Q: The target is a bHLH domain-containing protein from Sordariomycetes fungi: MAAPSQQAPPPGPGLEEGDRPRPLTEAEKKANHIASAEQKRRQAIREGFDRLSEIVPGLKGQARSEALVLKKTLDFARQLMQERKALIEELDALGEHVDSEIRL

The starting design is a 93-residue minibinder: EISEELKKQQEEFKKFVEAKQRLEELIEKEKKKIGDDSDEEEVIEALLSSSSDSADLILEFVNAFVEFLKANLSDPSDFPSFTVDFLVALVSP

This is the structural model for those sequences.
Amino acid sequence: MAAPSQQAPPPGPGLEEGDRPRPLTEAEKKANHIASAEQKRRQAIREGFDRLSEIVPGLKGQARSEALVLKKTLDFARQLMQERKALIEELDALGEHVDSEIRL
Amino acid sequence: EISEELKKQQEEFKKFVEAKQRLEELIEKEKKKIGDDSDEEEVIEALLSSSSDSADLILEFVNAFVEFLKANLSDPSDFPSFTVDFLVALVSP
């Protein structure tokens, strides 16, 4: 129950009473760091999906699963690229110059 | 001034296209691994549950697309208008 986020003072090395009487080993420190980094990465992904849910048509107001959010986002990106391609083809048919750098 | 803004927009577009391509390749690779009859949502769910390398590519795409949309977002619910505004900004002499 970690409802309070500012609970424990830092323990002193080797003198703390409780279920963890000794300092963490180097392996335990490394494992904690890896878990923290993974948690931060997953949080960044969730925040990105929340931002996408505000922008991508059909997602505003409700994000379902992360997989559905990404699937719909990718569909939207694909549609944007197809509309762009169609517009470039239309400009070519009209004889307008379209720079090679923007034809991606 | 205008050319600097267009240059930034083109850079954000290029980043988005490259990140999208990497994600598309990752999805195709994972689809072949799971089975070609898997739907794409199942493939994406597997990628989200898998290694940190998959998560990093997904995050790169998400960030690049959000930045691209922010740079070009006048009204994303109107695809033709949004796409035309973007292309006009890039082809204008």

How does it sit on the target?

A: All structures and binding outcomes here come from computer prediction, not from experiment. Four binder helices meet a largely helical site. Helix 1 covers target Ala77 and Met81, and helix 2 lies against target Ala67, Leu70 and Lys71. Helix 3 lays Leu59, Phe61, Val62 and Phe65 across a mostly hydrophobic surface including target Ile45, Phe49, Leu70 and Phe76. Helix 4 reaches target Leu80, Leu87 and Ile102. This design is our first reference.

Q: What does the binder edit p.Phe79Ser do?

A: Predicted binding is essentially unchanged. The helix 4 ring rests against target Pro57, Phe76 and Gln79, whereas serine finds no lasting partner. Those contacts appear dispensable, and the reference stays.

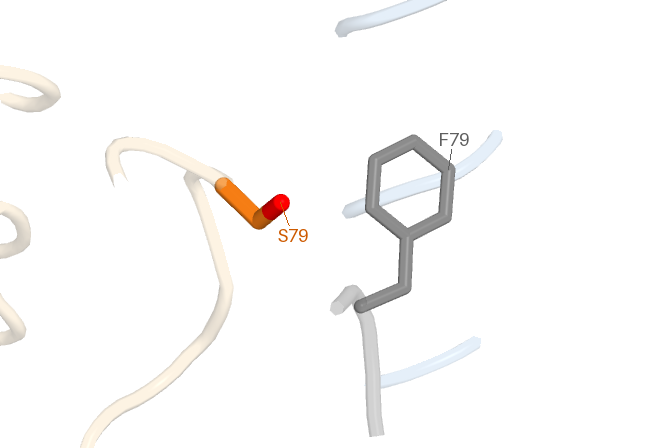
Close-up of p.Phe79Ser, with the old binder overlaid on the new pose, the old side chain gray and the new orange; target residues, blue in these close-ups, are too distant to be drawn. Here and below, any dashes link polar atoms that lie close in one sampled model; a bond that most other predictions lack is treated as absent in the text.

Q: What about p.Ser52Pro, p.Phe68Tyr, p.Leu69Ile and p.Leu90Val together?

A: Predicted binding is improved. In helix 3, Pro52 settles against target Arg41, which serine only grazed. Tyr68 loses a faint contact with target Leu80, and Ile69 keeps target Ile55 but leaves Phe76. In helix 4, Val90 adds target Leu91 to Ile102. Elsewhere, binder Gln10 gains a hydrogen bond to target Arg84. No single edit can be credited, and all four carry forward in the new reference.

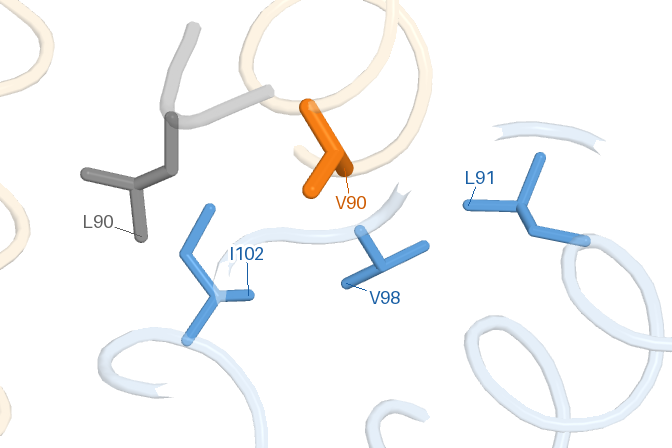
Close-up of p.Leu90Val with target Leu91, Val98 and Ile102.

Q: How does a mutant with p.Glu40Gln, p.Leu59Tyr, p.Phe79Met and p.Leu87Asp fare?

A: Predicted binding is much weaker. Neutral Gln40 in helix 2 gives up salt bridges to target Lys71 and Arg78. Tyr59 keeps target Ile45 but loses Ala44, while Met79 and Asp87 have no stable target contacts. Replacing binder Leu87 with a charge, where it met the target's own Leu87, plausibly hurts, though the causes cannot be separated.

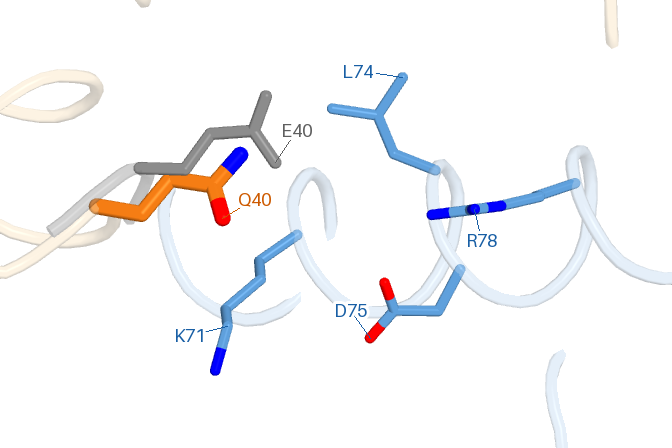
Close-up of p.Glu40Gln with target Lys71, Leu74, Asp75 and Arg78.

Q: And p.Gln10His, p.Lys20Asn, p.Leu23Glu and p.Ile27Asp, all in helix 1?

A: These are predicted to diminish binding greatly. The mutant cannot be placed reliably, so its contacts are unknown. In the reference, Gln10 bonds to target Arg84, Lys20 lies along target Ala77, Arg78 and Met81, and Leu23 and Ile27 face target Leu74. Putting two acids against that leucine may be costly, and could also destabilize the binder's fold.

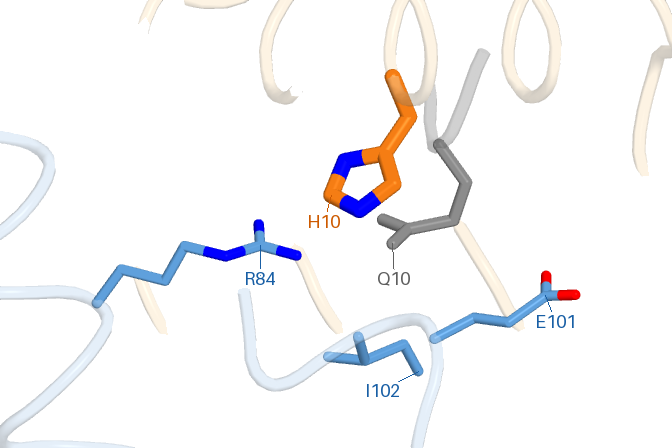
Close-up of p.Gln10His, overlaid on the reference pose, with target Arg84, Glu101 and Ile102.

Q: What happens with p.Phe65Val, p.Phe82Pro, p.Thr83Ser and p.Phe86Ala?

A: Predicted binding is sharply reduced. Binder Phe65 spans target Leu52, Thr73, Phe76, Ala77 and Leu80, but valine reaches only Leu52 and Thr73. In helix 4, Pro82 still meets target Leu80, Ser83 loses target Leu87, and Ala86 abandons the ring's contacts with target Arg84, Leu87, Ile88 and Ile102. Lost hydrophobic coverage is a likely cause, perhaps compounded by proline straining the helix.

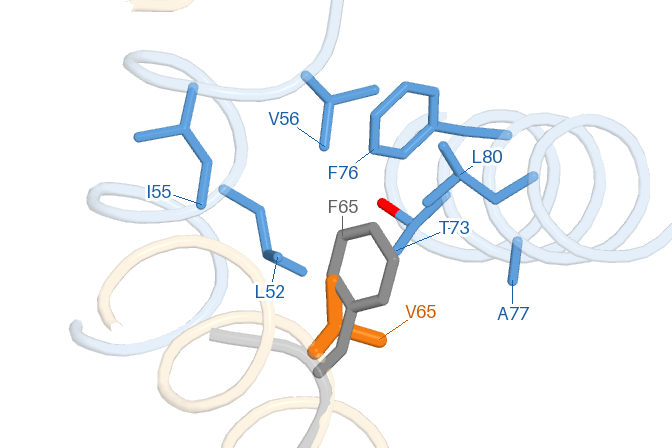
Close-up of p.Phe65Val with target Leu52, Thr73, Phe76, Ala77 and Leu80 among the residues shown.

Q: What about p.Ile2Tyr, p.Phe61Val, p.Phe79Val and p.Phe86Ile?

A: Predicted binding is weaker. Val61 no longer reaches target Leu70, Thr73 or Leu74. Ile86 retains target Arg84 and Leu87 but loses Ile88 and Ile102. Neither Tyr2, in the terminal loop, nor Val79 holds onto the target. Since position 2 had little contact and position 79 tolerated serine, the missing rings at 61 and 86 are the likelier causes.

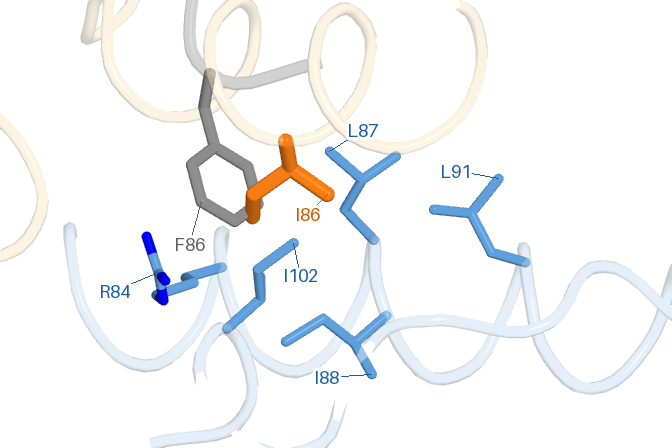
Close-up of p.Phe86Ile, with the old binder overlaid on the new pose, beside target Arg84, Leu87, Ile88, Leu91 and Ile102.

Q: How do p.Phe13Lys, p.Lys20Ile, p.Glu41Leu and p.Phe61Tyr work out?

A: The mutant has far weaker predicted binding. Tyr61 adds hydrogen bonds to target Thr73 and Leu74, Leu41 gains target Lys71, and Ile20 sheds a close like-charge pairing with target Arg78. However, Lys13 loses the ring's contacts with target Met81, Arg84 and Leu104. That loss may dominate, or burying the tyrosine hydroxyl may cost more than its bonds repay.

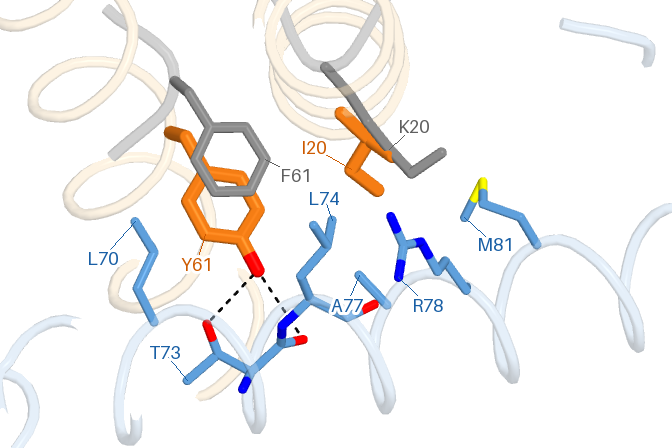
Close-up of p.Phe61Tyr and p.Lys20Ile with target Leu70, Thr73, Leu74, Ala77, Arg78 and Met81.

Q: What does p.Phe86Pro do alone?

A: It is predicted to diminish binding. Proline keeps none of the ring's contacts with target Arg84, Leu87, Ile88 and Ile102, and binder Gln10 also lets go of target Arg84 and Ile102. As with alanine and isoleucine here, reduced coverage of this patch probably matters, though proline may also distort helix 4.

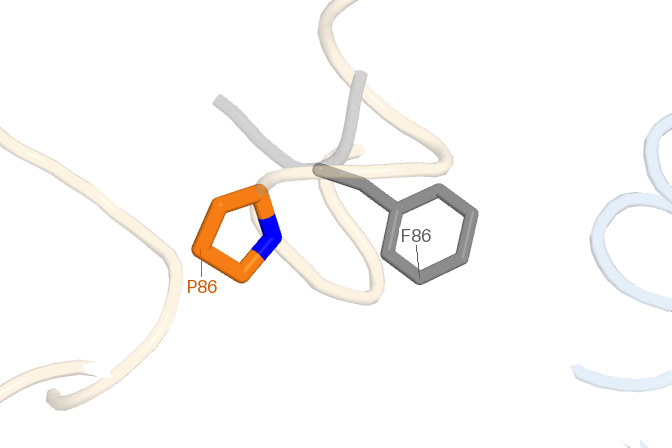
Close-up of p.Phe86Pro, with the old binder overlaid on the new pose and no target residue near enough to draw.

Q: And p.Phe16Tyr, p.Glu41Gln, p.Leu48Arg and p.Ile58Asp?

A: Predicted binding is greatly reduced. No trustworthy arrangement emerges, leaving only the old contacts to reason from. Binder Phe16 meets target Ala77 and Met81, and binder Glu41 meets target Ala67 and Leu68. Binder Leu48 and Ile58 both touch target Phe49, so charging them probably spoils a hydrophobic patch, since charged groups resist leaving water.

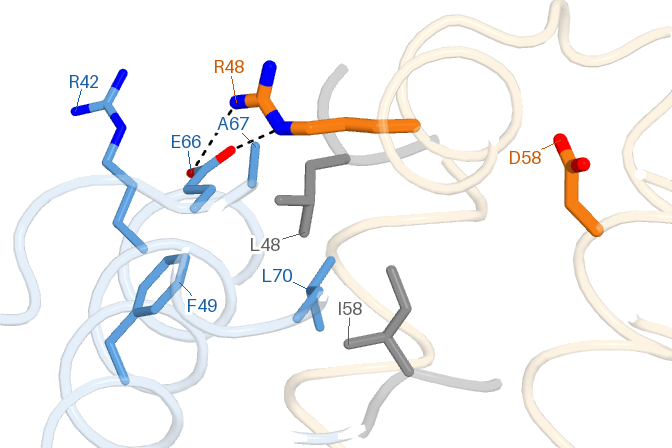
Close-up of p.Leu48Arg and p.Ile58Asp with target Arg42, Phe49, Glu66, Ala67 and Leu70.

Q: What is the effect of p.Ala55Lys?

A: This edit is predicted to boost binding. Alanine, early in helix 3, only brushes target Arg41 and Ile45. Lysine lies along both and forms a salt bridge with target Glu38, while binder Asp56 gains contact with target Arg41. A long nonpolar stem with a positive tip seems to suit this spot. Lys55 carries forward in the new reference.

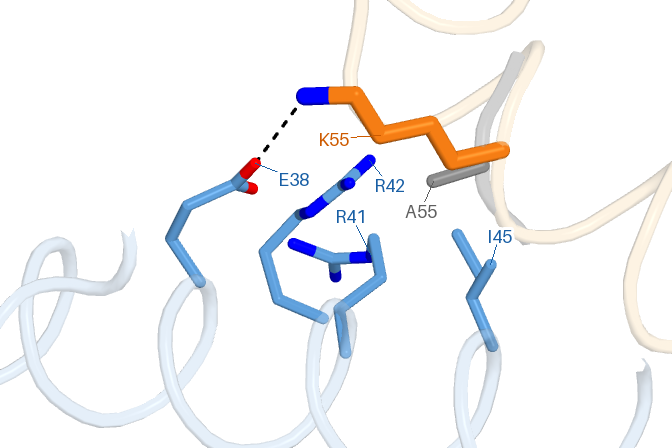
Close-up of p.Ala55Lys with target Glu38, Arg41, Arg42 and Ile45.

Q: What about p.Leu23Ala, p.Glu40Ala, p.Ile58Val and p.Thr83Ala?

A: Predicted binding is about the same. Ala23 loses target Leu74, and Ala40 forfeits the salt bridges to target Lys71 and Arg78 but also escapes a nearby like charge, target Asp75. Val58 keeps target Phe49 and Leu70, and Ala83 trades target Arg84 for Leu87. Those bridges appear nonessential, although new contacts elsewhere may compensate. The reference stays.

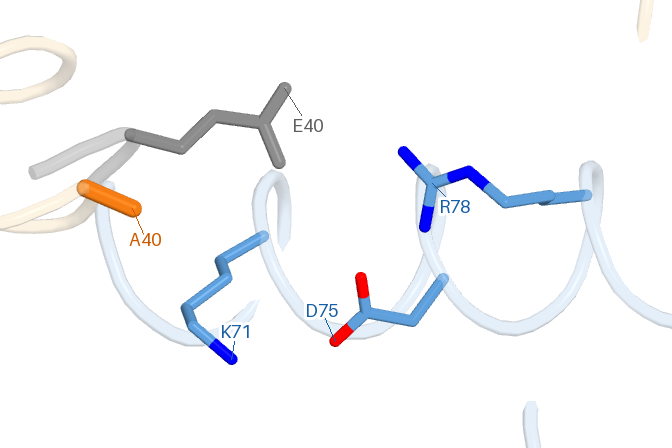
Close-up of p.Glu40Ala with target Lys71, Asp75 and Arg78.

Q: And p.Thr83Ser by itself?

A: It leaves predicted binding effectively unchanged. Threonine rests on target Arg84, whereas serine just skims target Glu83 and Leu87. The methyl group apparently contributes little, which suggests this edit was not the main problem when it accompanied p.Phe65Val. The reference keeps threonine.

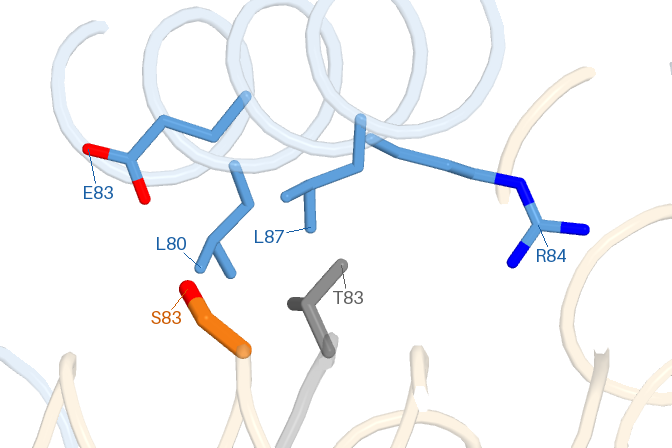
Close-up of p.Thr83Ser with target Leu80, Glu83, Arg84 and Leu87.

Q: How does the combination of p.Glu24Trp, p.Ile44Tyr, p.Val62Phe and p.Pro76Trp do?

A: Predicted binding is far weaker. Trp24 loses the salt bridge to target Arg78. The other rings gain contacts: Tyr44 with target Leu74, Phe62 with target Leu70, and Trp76, in a loop, with target Ile55. Yet binder Lys20 and Leu23 lose contacts, suggesting that the added bulk disturbs how helix 1 sits.

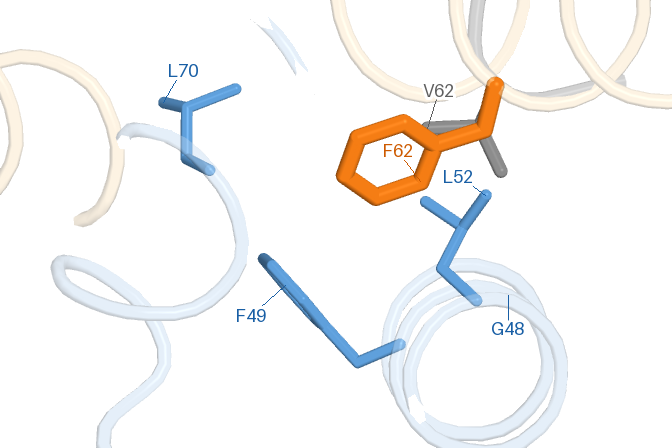
Close-up of p.Val62Phe with target Gly48, Phe49, Leu52 and Leu70.

Q: What does p.Val62Tyr do on its own?

A: Predicted binding drops steeply. Valine nestles against target Gly48, Phe49 and Leu52. Tyrosine keeps only Leu52 of these and reaches target Leu70, and binder Lys55 loses its bridge to target Glu38. The space seems too tight for a ring, which also fits the outcome of the mutant carrying Phe62.

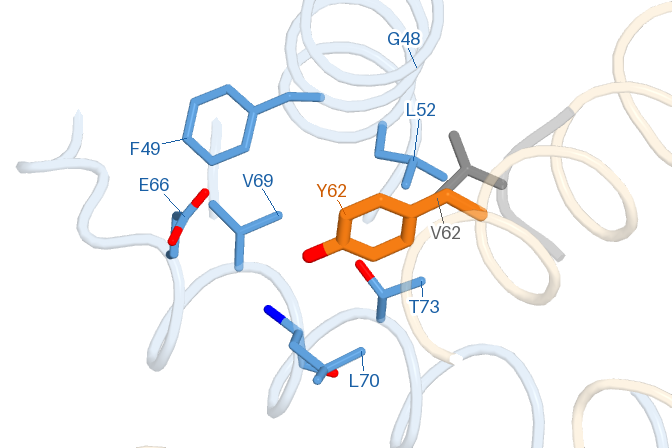
Close-up of p.Val62Tyr with target Gly48, Phe49, Leu52 and Leu70 among the residues shown.

Q: What about p.Glu45Ser, p.Leu48Ile, p.Leu59Glu and p.Phe86Tyr?

A: The set is predicted to diminish binding substantially. Ser45 loosens from target Ala67, Ile48 loses target Phe49, and Tyr86 has only glancing contact with target Arg84 and Ile102. Glu59 leaves target Ala44 and puts a charge beside target Ile45, probably a poor match. The bridge from binder Lys55 to target Glu38 also disappears.

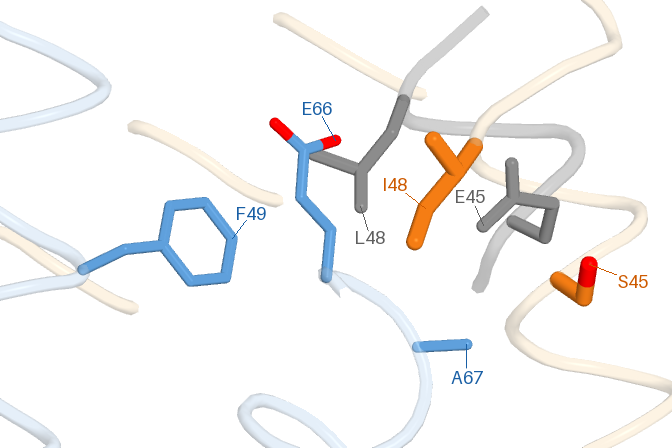
Close-up of p.Leu48Ile and p.Glu45Ser with target Phe49, Glu66 and Ala67.

Q: And p.Gln10Ile, p.Glu24Met, p.Leu59Tyr and p.Phe79Gln?

A: Predicted binding is much reduced. Ile10 keeps target Ile102, Met24 swaps the salt bridge with target Arg78 for contact with it and Leu74, and Gln79 disengages. Tyr59 shifts from target Ala44 toward Phe49, and binder Lys55 again loses target Glu38. Every replacement of Leu59 loses the Ala44 contact, hinting that leucine's shape matters, but none occurs alone.

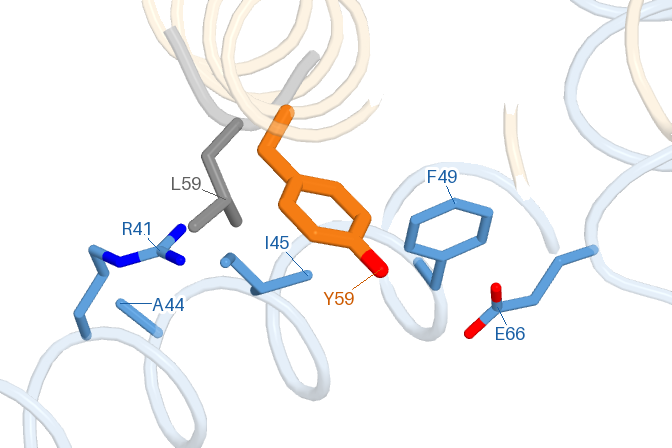
Close-up of p.Leu59Tyr with target Arg41, Ala44, Ile45, Phe49 and Glu66.

Q: Which design is best overall?

A: The one combining p.Ser52Pro, p.Ala55Lys, p.Phe68Tyr, p.Leu69Ile and p.Leu90Val. Its predicted binding is far stronger than the starting design's, and its interface is modelled with confidence.

Its sequence is: EISEELKKQQEEFKKFVEAKQRLEELIEKEKKKIGDDSDEEEVIEALLSSSPDSKDLILEFVNAFVEYIKANLSDPSDFPSFTVDFLVAVVSP

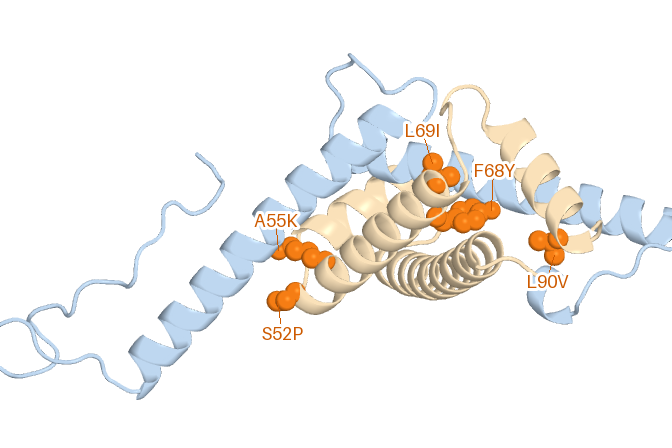
The whole final complex, with the target pale blue, the binder pale orange and side chains that differ from the start as orange spheres.

Q: What does this target want from a binder?

A: The predictions favor a closely fitted hydrophobic face with a charge partner at its edge. Single edits give the clearest guidance: a compact valine at binder position 62 against target Gly48, Phe49 and Leu52, lysine at 55 reaching target Glu38, and phenylalanine at 86 near target Arg84.

Combined edits suggest, less certainly, keeping binder phenylalanines at 13, 61 and 65, leucines at 48, 59 and 87, and an aliphatic residue at 58. Binder Pro52, Tyr68, Ile69 and Val90 are favored as a group. Positions 79 and 83 tolerate serine, and the salt bridges of binder Glu40 appear optional.

The predictions disfavor rings at binder position 62, proline at 86, charges on the hydrophobic face, and shrinking the rings that cover the target's helices.